User: How does this starting minibinder sit on its target, a DUF35 domain-containing protein from Planctomycetota?

Target: MTNQISPEIAEFKLVHLDAGVGTFAVPGTGYRIALTVPEDFDAPTGRRVRGRVRGHALRMHRTSAGGNFIEPLEGRPRIVQGTVLAIDPAADEVILDLVVPFRISMAEGQSAQEFATGEMVNFYMHPGASFTPERDAS

Starting design: DKEYLKQYSEVNKLLSKLIKKYGVDTEKINLVDTEKFVKYLKDYKKSKLKNVDDGEFDEIVKKLKENVEKLQQ

Computed backbone of the complex, before any changes:
Amino acid sequence: MTNQISPEIAEFKLVHLDAGVGTFAVPGTGYRIALTVPEDFDAPTGRRVRGRVRGHALRMHRTSAGGNFIEPLEGRPRIVQGTVLAIDPAADEVILDLVVPFRISMAEGQSAQEFATGEMVNFYMHPGASFTPERDAS
Amino acid sequence: DKEYLKQYSEVNKLLSKLIKKYGVDTEKINLVDTEKFVKYLKDYKKSKLKNVDDGEFDEIVKKLKENVEKLQQ
Repeated sequence: MTNQISPEIAEFKLVHLDAGVGTFAVPGTGYRIALTVPEDFDAPTGRRVRGRVRGHALRMHRTSAGGNFIEPLEGRPRIVQGTVLAIDPAADEVILDLVVPFRISMAEGQSAQEFATGEMVNFYMHPGASFTPERDAS
Repeated sequence: DKEYLKQYSEVNKLLSKLIKKYGVDTEKINLVDTEKFVKYLKDYKKSKLKNVDDGEFDEIVKKLKENVEKLQQ
């Protein structure tokens, strides 16, 4: 009935899966991002998948620049920019709109509570960004 | 990936030292904007670090810039 996606849930098309790394296309864009997946993740290529994306910021910084992006267009996210959707003080994490939602853990010396919903931020992403499927049993 | 992680780790180490030893303002360091953070750090040295630095700060800024540029590949 409803097609509403949780603010933390990303939707992708699985393009490729090899050696614990999935390549995920973002529908309607040219993005094909690589994310580490759980060992038991097994889905056919071409299938739409939903799940949670997690990453870690080298140093999150506010910016006045507009636009959400991930660089490179294909491969593991390296440079990202986007809008703060929510703050999770208990986990010390932020949820960002980085073309799709990402949950981001904070660098040493930074706190999620330093940021606020609606702010634009950018940073270099740790190369271990991961995807956890929403509906997988583990 | 191995090369990126190497530069990532080095940048994190250099930035941590700037924060912990030299007290730079994390909010002023946007690693995505290389010219802006280098300018901030040079201005910071001029205004805050008179006579306390044997060139270590300058070397850290140089290495930080170099490694950040390598992160972009």

Advisor: Every structure and outcome here is computed, and none comes from an experiment. On the binder's first helix, Y4 and Y8 hydrogen-bond to the target's backbone and lie against target P127 and L58, respectively. The binder loop carrying N30, L31 and V32 covers target strand residues, including N122 and Y124, while the third helix brings L71 against that same Y124. Binder D1, K20 and E27 add salt bridges.

User: What do the binder mutations T26V and I29A do together?

Advisor: The modelled interface improves, making this the best design so far, and both mutations carry forward. In the binder loop, T26 only grazes target R59 and H61, whereas valine rests against R59. Position 29 hardly reaches target H61 with either residue. Replacing a hydroxyl with a methyl may suit the hydrocarbon stretch of the arginine, but neither mutation is tested alone.

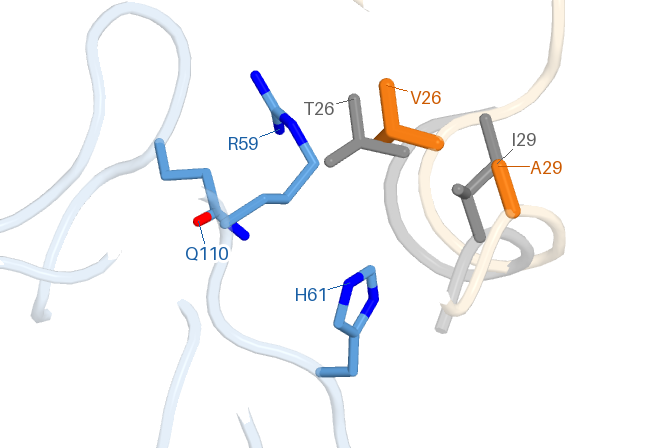
T26V and I29A near target R59, H61 and Q110, with old side chains gray, new ones orange and target residues blue. Throughout, dashed lines are the polar contacts of just the one model drawn; the discussion ignores those that don't recur across predictions.

User: What about Y4K with N30Q?

Advisor: This design underperforms badly in silico. Binder Y4 normally hydrogen-bonds to the backbone of target R78 and M125, and binder N30 to target N122. Lysine lacks the ring and glutamine lengthens the amide's reach, so either could spoil the fit, though neither can be placed reliably.

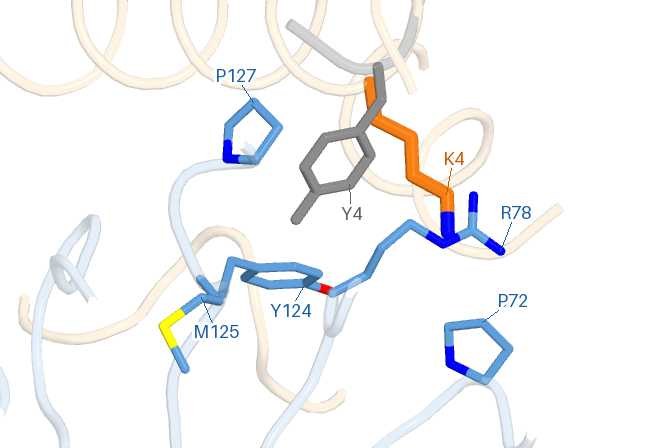
Y4K overlaid on the earlier pose, beside target R78, M125 and P127.

User: How does Y8T fare?

Advisor: It is disfavored by the calculation. The binder's tyrosine lies against target L58, M125 and H126 and hydrogen-bonds to the L58 backbone. The new pose is uncertain, but threonine is probably too short to span that surface.

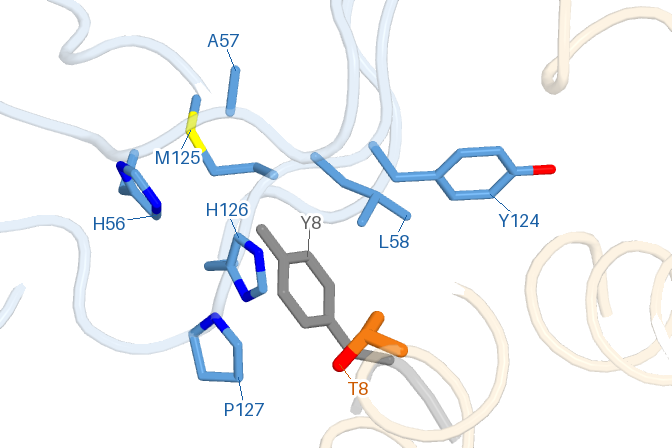
Y8T with target L58, M125 and H126.

User: And L5M with L15R?

Advisor: The pair is predicted to destabilize the complex greatly. On the first helix, binder L5 contacts target H126 and P127, and binder L15 contacts target R59. No dependable pose emerges for the replacements. An arginine beside R59 could bring charge repulsion, although the methionine may contribute too.

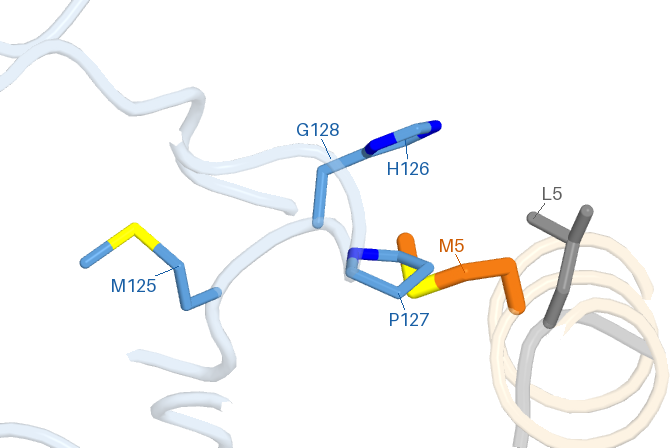
L5M overlaid on the earlier pose, near target H126 and P127.

User: What happens with Y8R and N30S?

Advisor: The modelled interface deteriorates sharply, leaving the new contacts unresolved. Arginine is long, but plausibly cannot reproduce the flat ring's fit against target L58 and M125. Serine may fall short of target H61 and N122, which the asparagine reaches. Their effects cannot be separated.

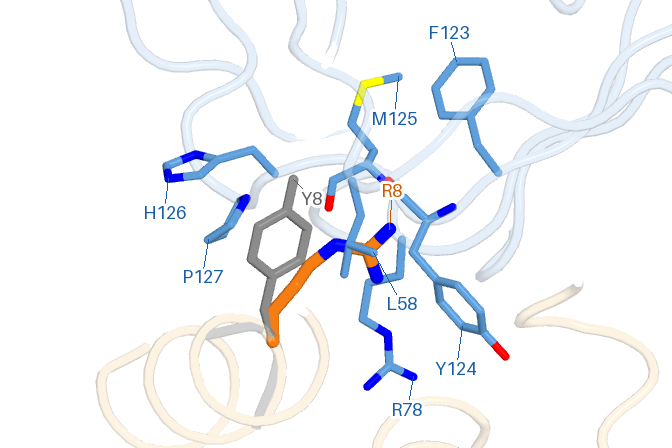
Y8R overlaid on the earlier pose, among target L58, M125 and H126.

User: How about Q7K with N30D?

Advisor: That design underperforms in silico, and its pose is unclear. Binder Q7, on the first helix, has no consistent target contact, so suspicion falls on the loop. Aspartate keeps asparagine's shape beside target H61 and N122 but adds a charge and loses a hydrogen-bond donor. An effect from Q7K remains possible.

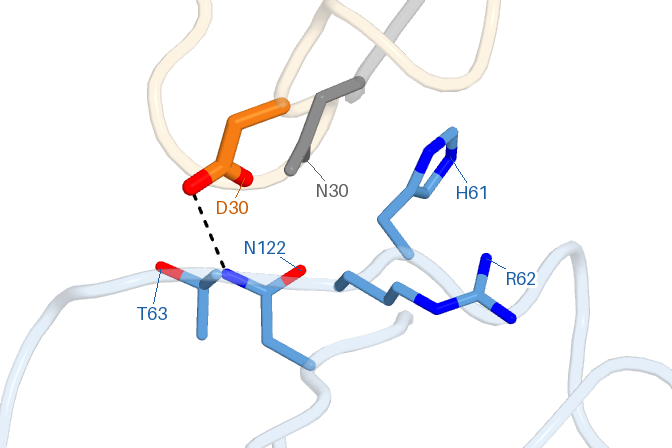
N30D beside target H61 and N122.

User: What does L31N do by itself?

Advisor: The calculation strongly disfavors it. In the best design so far, this loop leucine nestles against target L58 and Y124. Asparagine has no settled placement, but a polar amide is likely a poor partner for those hydrophobic surfaces.

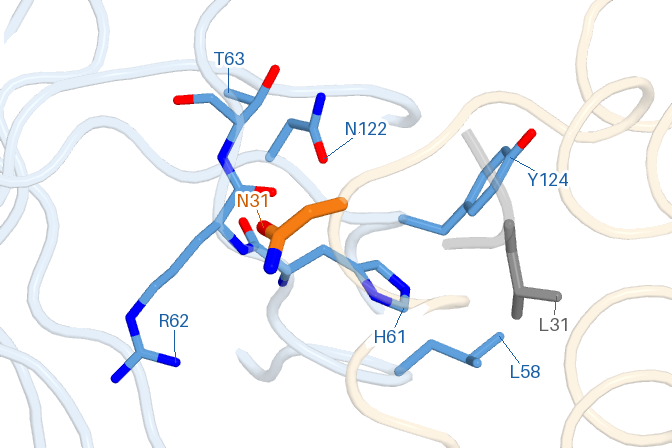
L31N overlaid on the earlier pose, with target L58 and Y124.

User: And Y4S alone?

Advisor: It is predicted to destabilize the complex. Serine keeps a hydroxyl, yet probably cannot carry it to the backbone of target R78 and M125, or cover target P127 as the ring does. That is an inference, since the variant's geometry is uncertain.

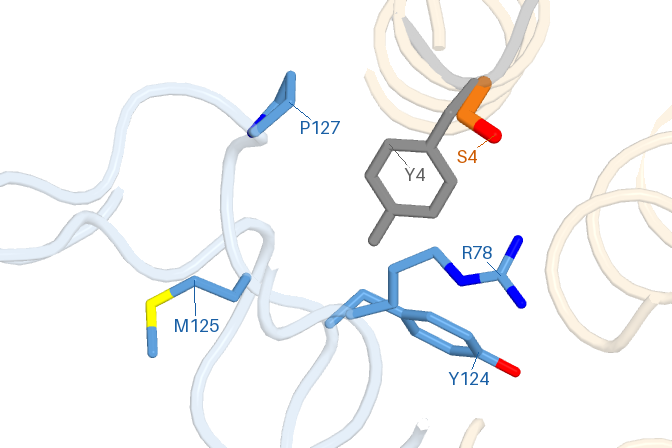
Y4S overlaid on the earlier pose, near target R78, M125 and P127.

User: What comes of V26T with L31E?

Advisor: The design underperforms by a wide margin in silico and lacks a reliable pose. It gives up the valine lying on target R59 and puts a charge where leucine meets target L58 and Y124. Burying a carboxylate is costly, which would agree with L31N, though the return to threonine may also matter.

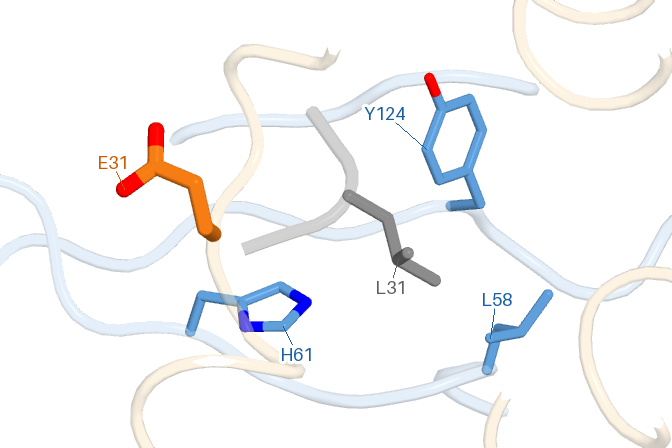
L31E overlaid on the earlier pose, beside target L58, H61 and Y124.

User: What about V32I and Q73R?

Advisor: The modelled interface is essentially unchanged in quality, so neither is kept. Isoleucine retains the loop valine's contacts with target N122, F123 and Y124 but loses I79. The binder's terminal residue only brushes target R78 either way. Elsewhere, binder K20 gains a salt bridge to target E108, with no net benefit.

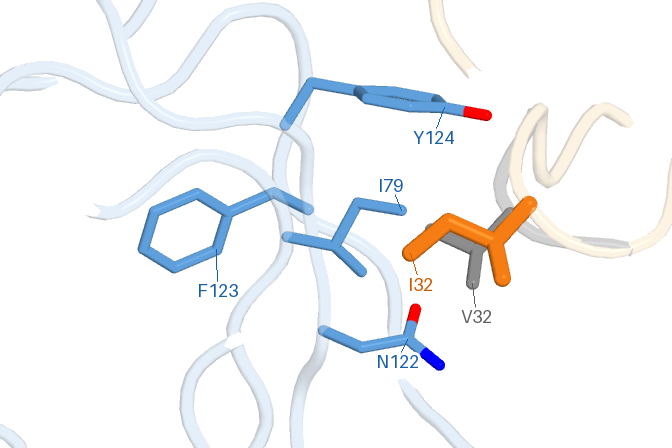
V32I with target I79, N122, F123 and Y124.

User: How do Y4Q and L71Y fare?

Advisor: They are heavily disfavored by the calculation. Glutamine removes the ring lying against target R78 and P127, while a tyrosine on the third helix may crowd target Y124, where leucine fits. Without a trustworthy pose, neither explanation can be singled out.

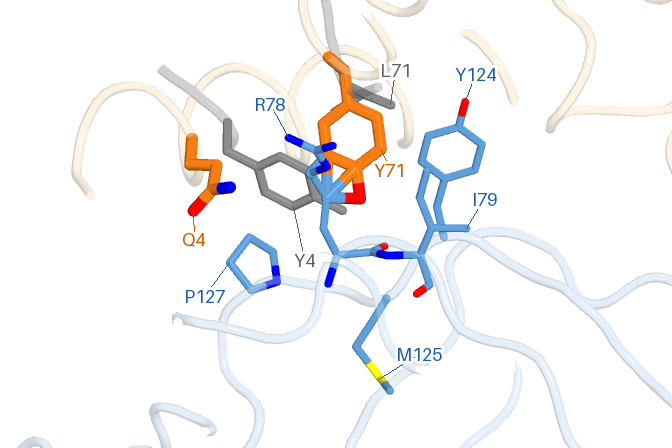
Y4Q and L71Y near target R78, Y124 and P127.

User: And Y8I with N30D?

Advisor: The modelled interface deteriorates severely, and the new contacts are unknown. Isoleucine is hydrophobic but cannot supply tyrosine's hydrogen bond to the target L58 backbone. Aspartate again alters the partner of target N122, so the loss may be shared.

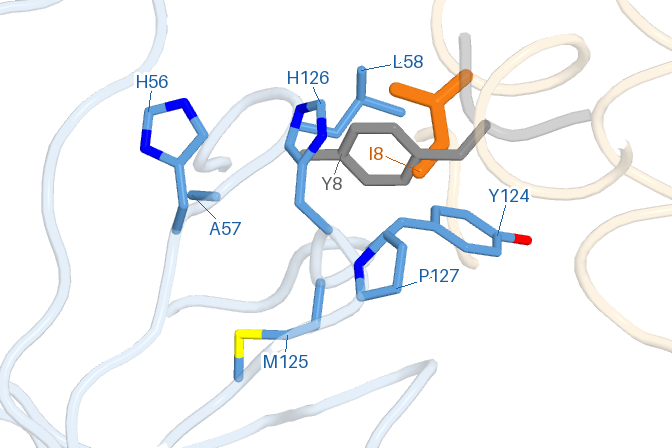
Y8I among target L58, M125 and H126.

User: What do Y4R and N30Y give?

Advisor: A large destabilization of the complex is predicted. Arginine replaces a ring lying on target R78 with a like charge, and tyrosine may be too bulky for asparagine's place by target H61 and N122. Both ideas are tentative, as the binder's placement is unresolved.

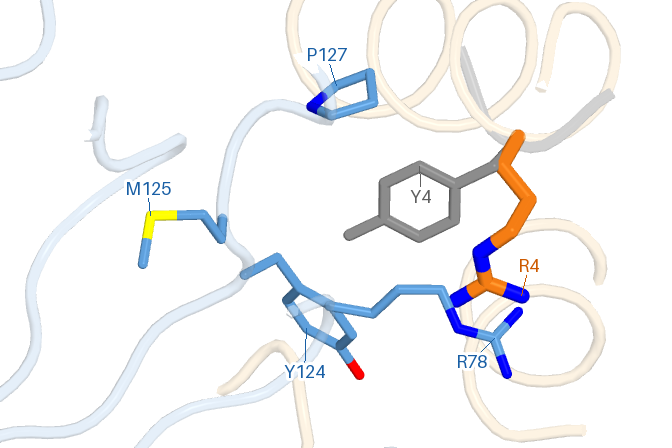
Y4R overlaid on the earlier pose, with target R78, M125 and P127.

User: What about L71Q on its own?

Advisor: It underperforms markedly in silico. Binder L71 contacts only target Y124, but that contact appears important. Glutamine's position is uncertain, and its polar end presumably covers the aromatic ring less well than leucine does.

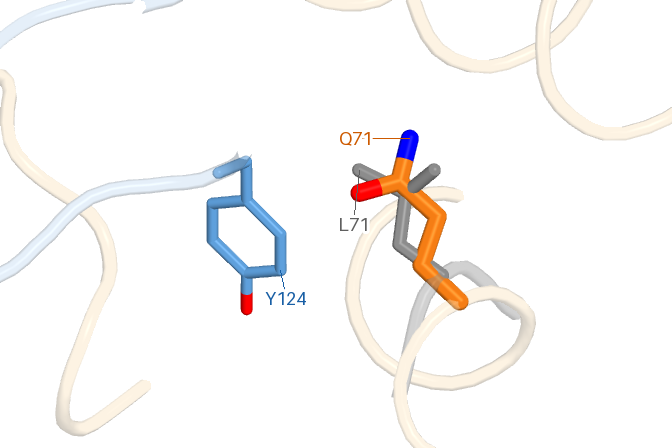
L71Q overlaid on the earlier pose, beside target Y124.

User: And V26S?

Advisor: This mutation is strongly disfavored by the calculation, with no clear pose. Serine is smaller and more polar than the valine resting on target R59. The result suggests that this loop position benefits from nonpolar bulk.

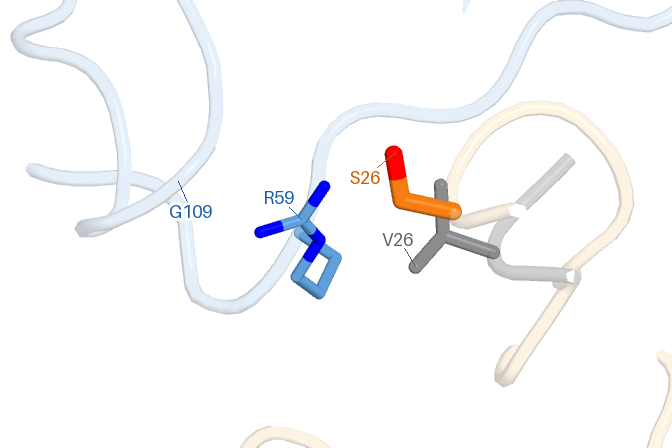
V26S near target R59 and G109.

User: How does N30T with L31Q do?

Advisor: The modelled interface deteriorates steeply. These loop residues normally meet target H61 and N122, and L58 and Y124, respectively. Neither replacement can be located with confidence. Another polar residue at binder position 31 could explain the loss, although threonine may add to it.

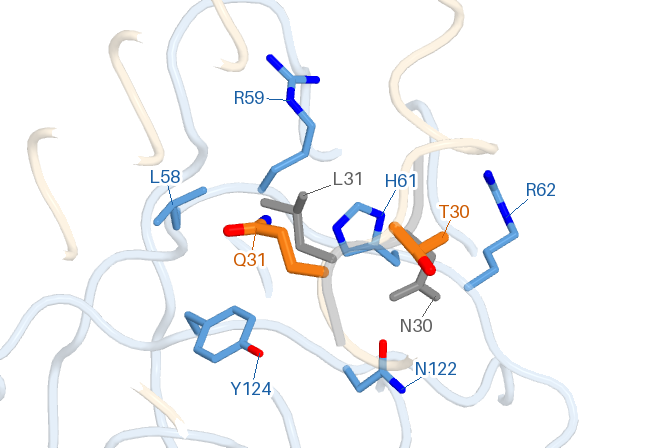
N30T and L31Q overlaid on the earlier pose, with target L58, H61, N122 and Y124.

User: What happens with E27N and V32F?

Advisor: This design outperforms the best design so far in silico, and both mutations carry forward. Binder E27 forms a salt bridge with target R62 but sits near the like charge of target E114. Neutral asparagine instead hydrogen-bonds to target Q110 and E114, plausibly relieving repulsion. Phenylalanine offers a larger surface to valine's target partners, I79, N122, F123 and Y124. Either mutation could drive the gain.

Elsewhere, binder S16 gains a hydrogen bond and K20 a salt bridge to target E108. Binder L31 trades target Y124 for R59, and binder N30 loses its hydrogen bond to target N122.

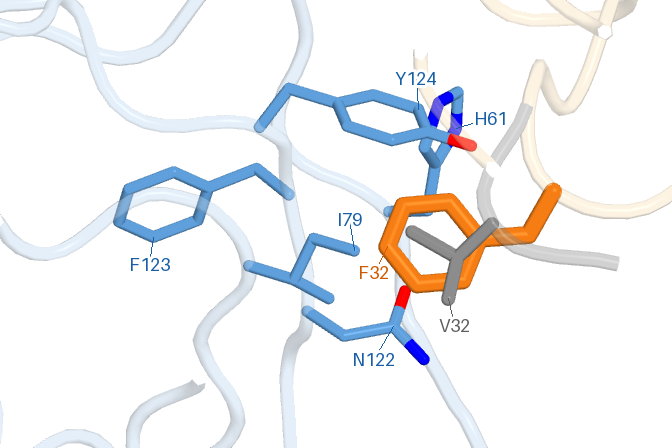
V32F among target H61, I79, N122, F123 and Y124.

User: And A29I?

Advisor: It is predicted to stabilize the complex greatly, and it is kept. Alanine only skims target H61, whereas the restored isoleucine makes a backbone hydrogen bond to target R59. Its side chain cannot form that bond, so it may help by shaping the loop. Binder L31 regains target Y124, and binder F32 takes over from it in packing against target H61, while binder Q72 loses its contacts with Y124.

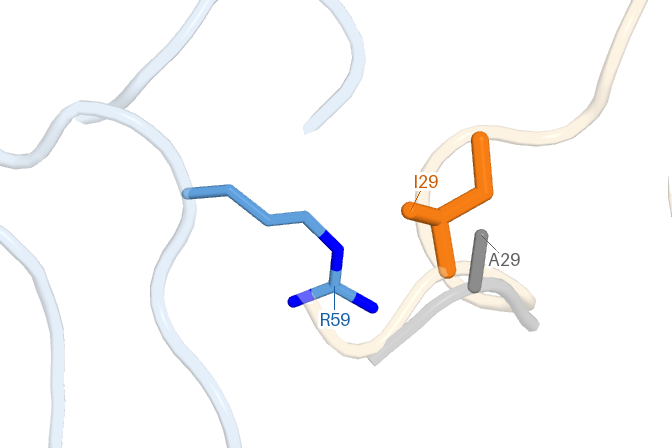
A29I beside target R59.

User: Which design ranks highest overall?

Advisor: The one just described: DKEYLKQYSEVNKLLSKLIKKYGVDVNKINLFDTEKFVKYLKDYKKSKLKNVDDGEFDEIVKKLKENVEKLQQ

It differs from the start by T26V, E27N and V32F, with position 29 back to isoleucine. It far outperforms the starting design in silico, and its interface is confidently predicted.

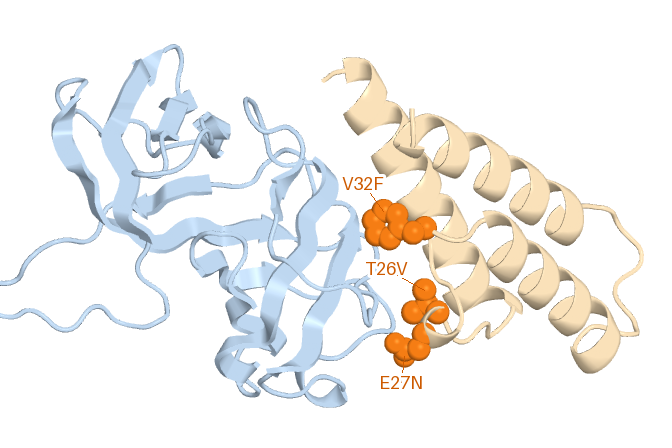
The whole final complex, with the target pale blue, the binder pale orange and side chains that differ from the start as orange spheres.

User: What does this target want from a binder?

Advisor: The predictions favor tyrosines at binder positions 4 and 8, combining ring packing with hydrogen bonds to the target's backbone, and leucines at 31 and 71 against target Y124. In the binder loop, they favor valine at 26 and isoleucine at 29, both making backbone hydrogen bonds to target R59. Neutral N27 near target E114 and aromatic F32 over the target's strands are favored as a pair. Keeping binder L5, L15 and N30 looks prudent, though none is changed alone.

The calculations argue against replacing either tyrosine, putting polar side chains at 31 or 71, or shrinking 26 to serine or 29 to alanine. More tentatively, they disfavor placing like charges beside target R59, R78 or E114.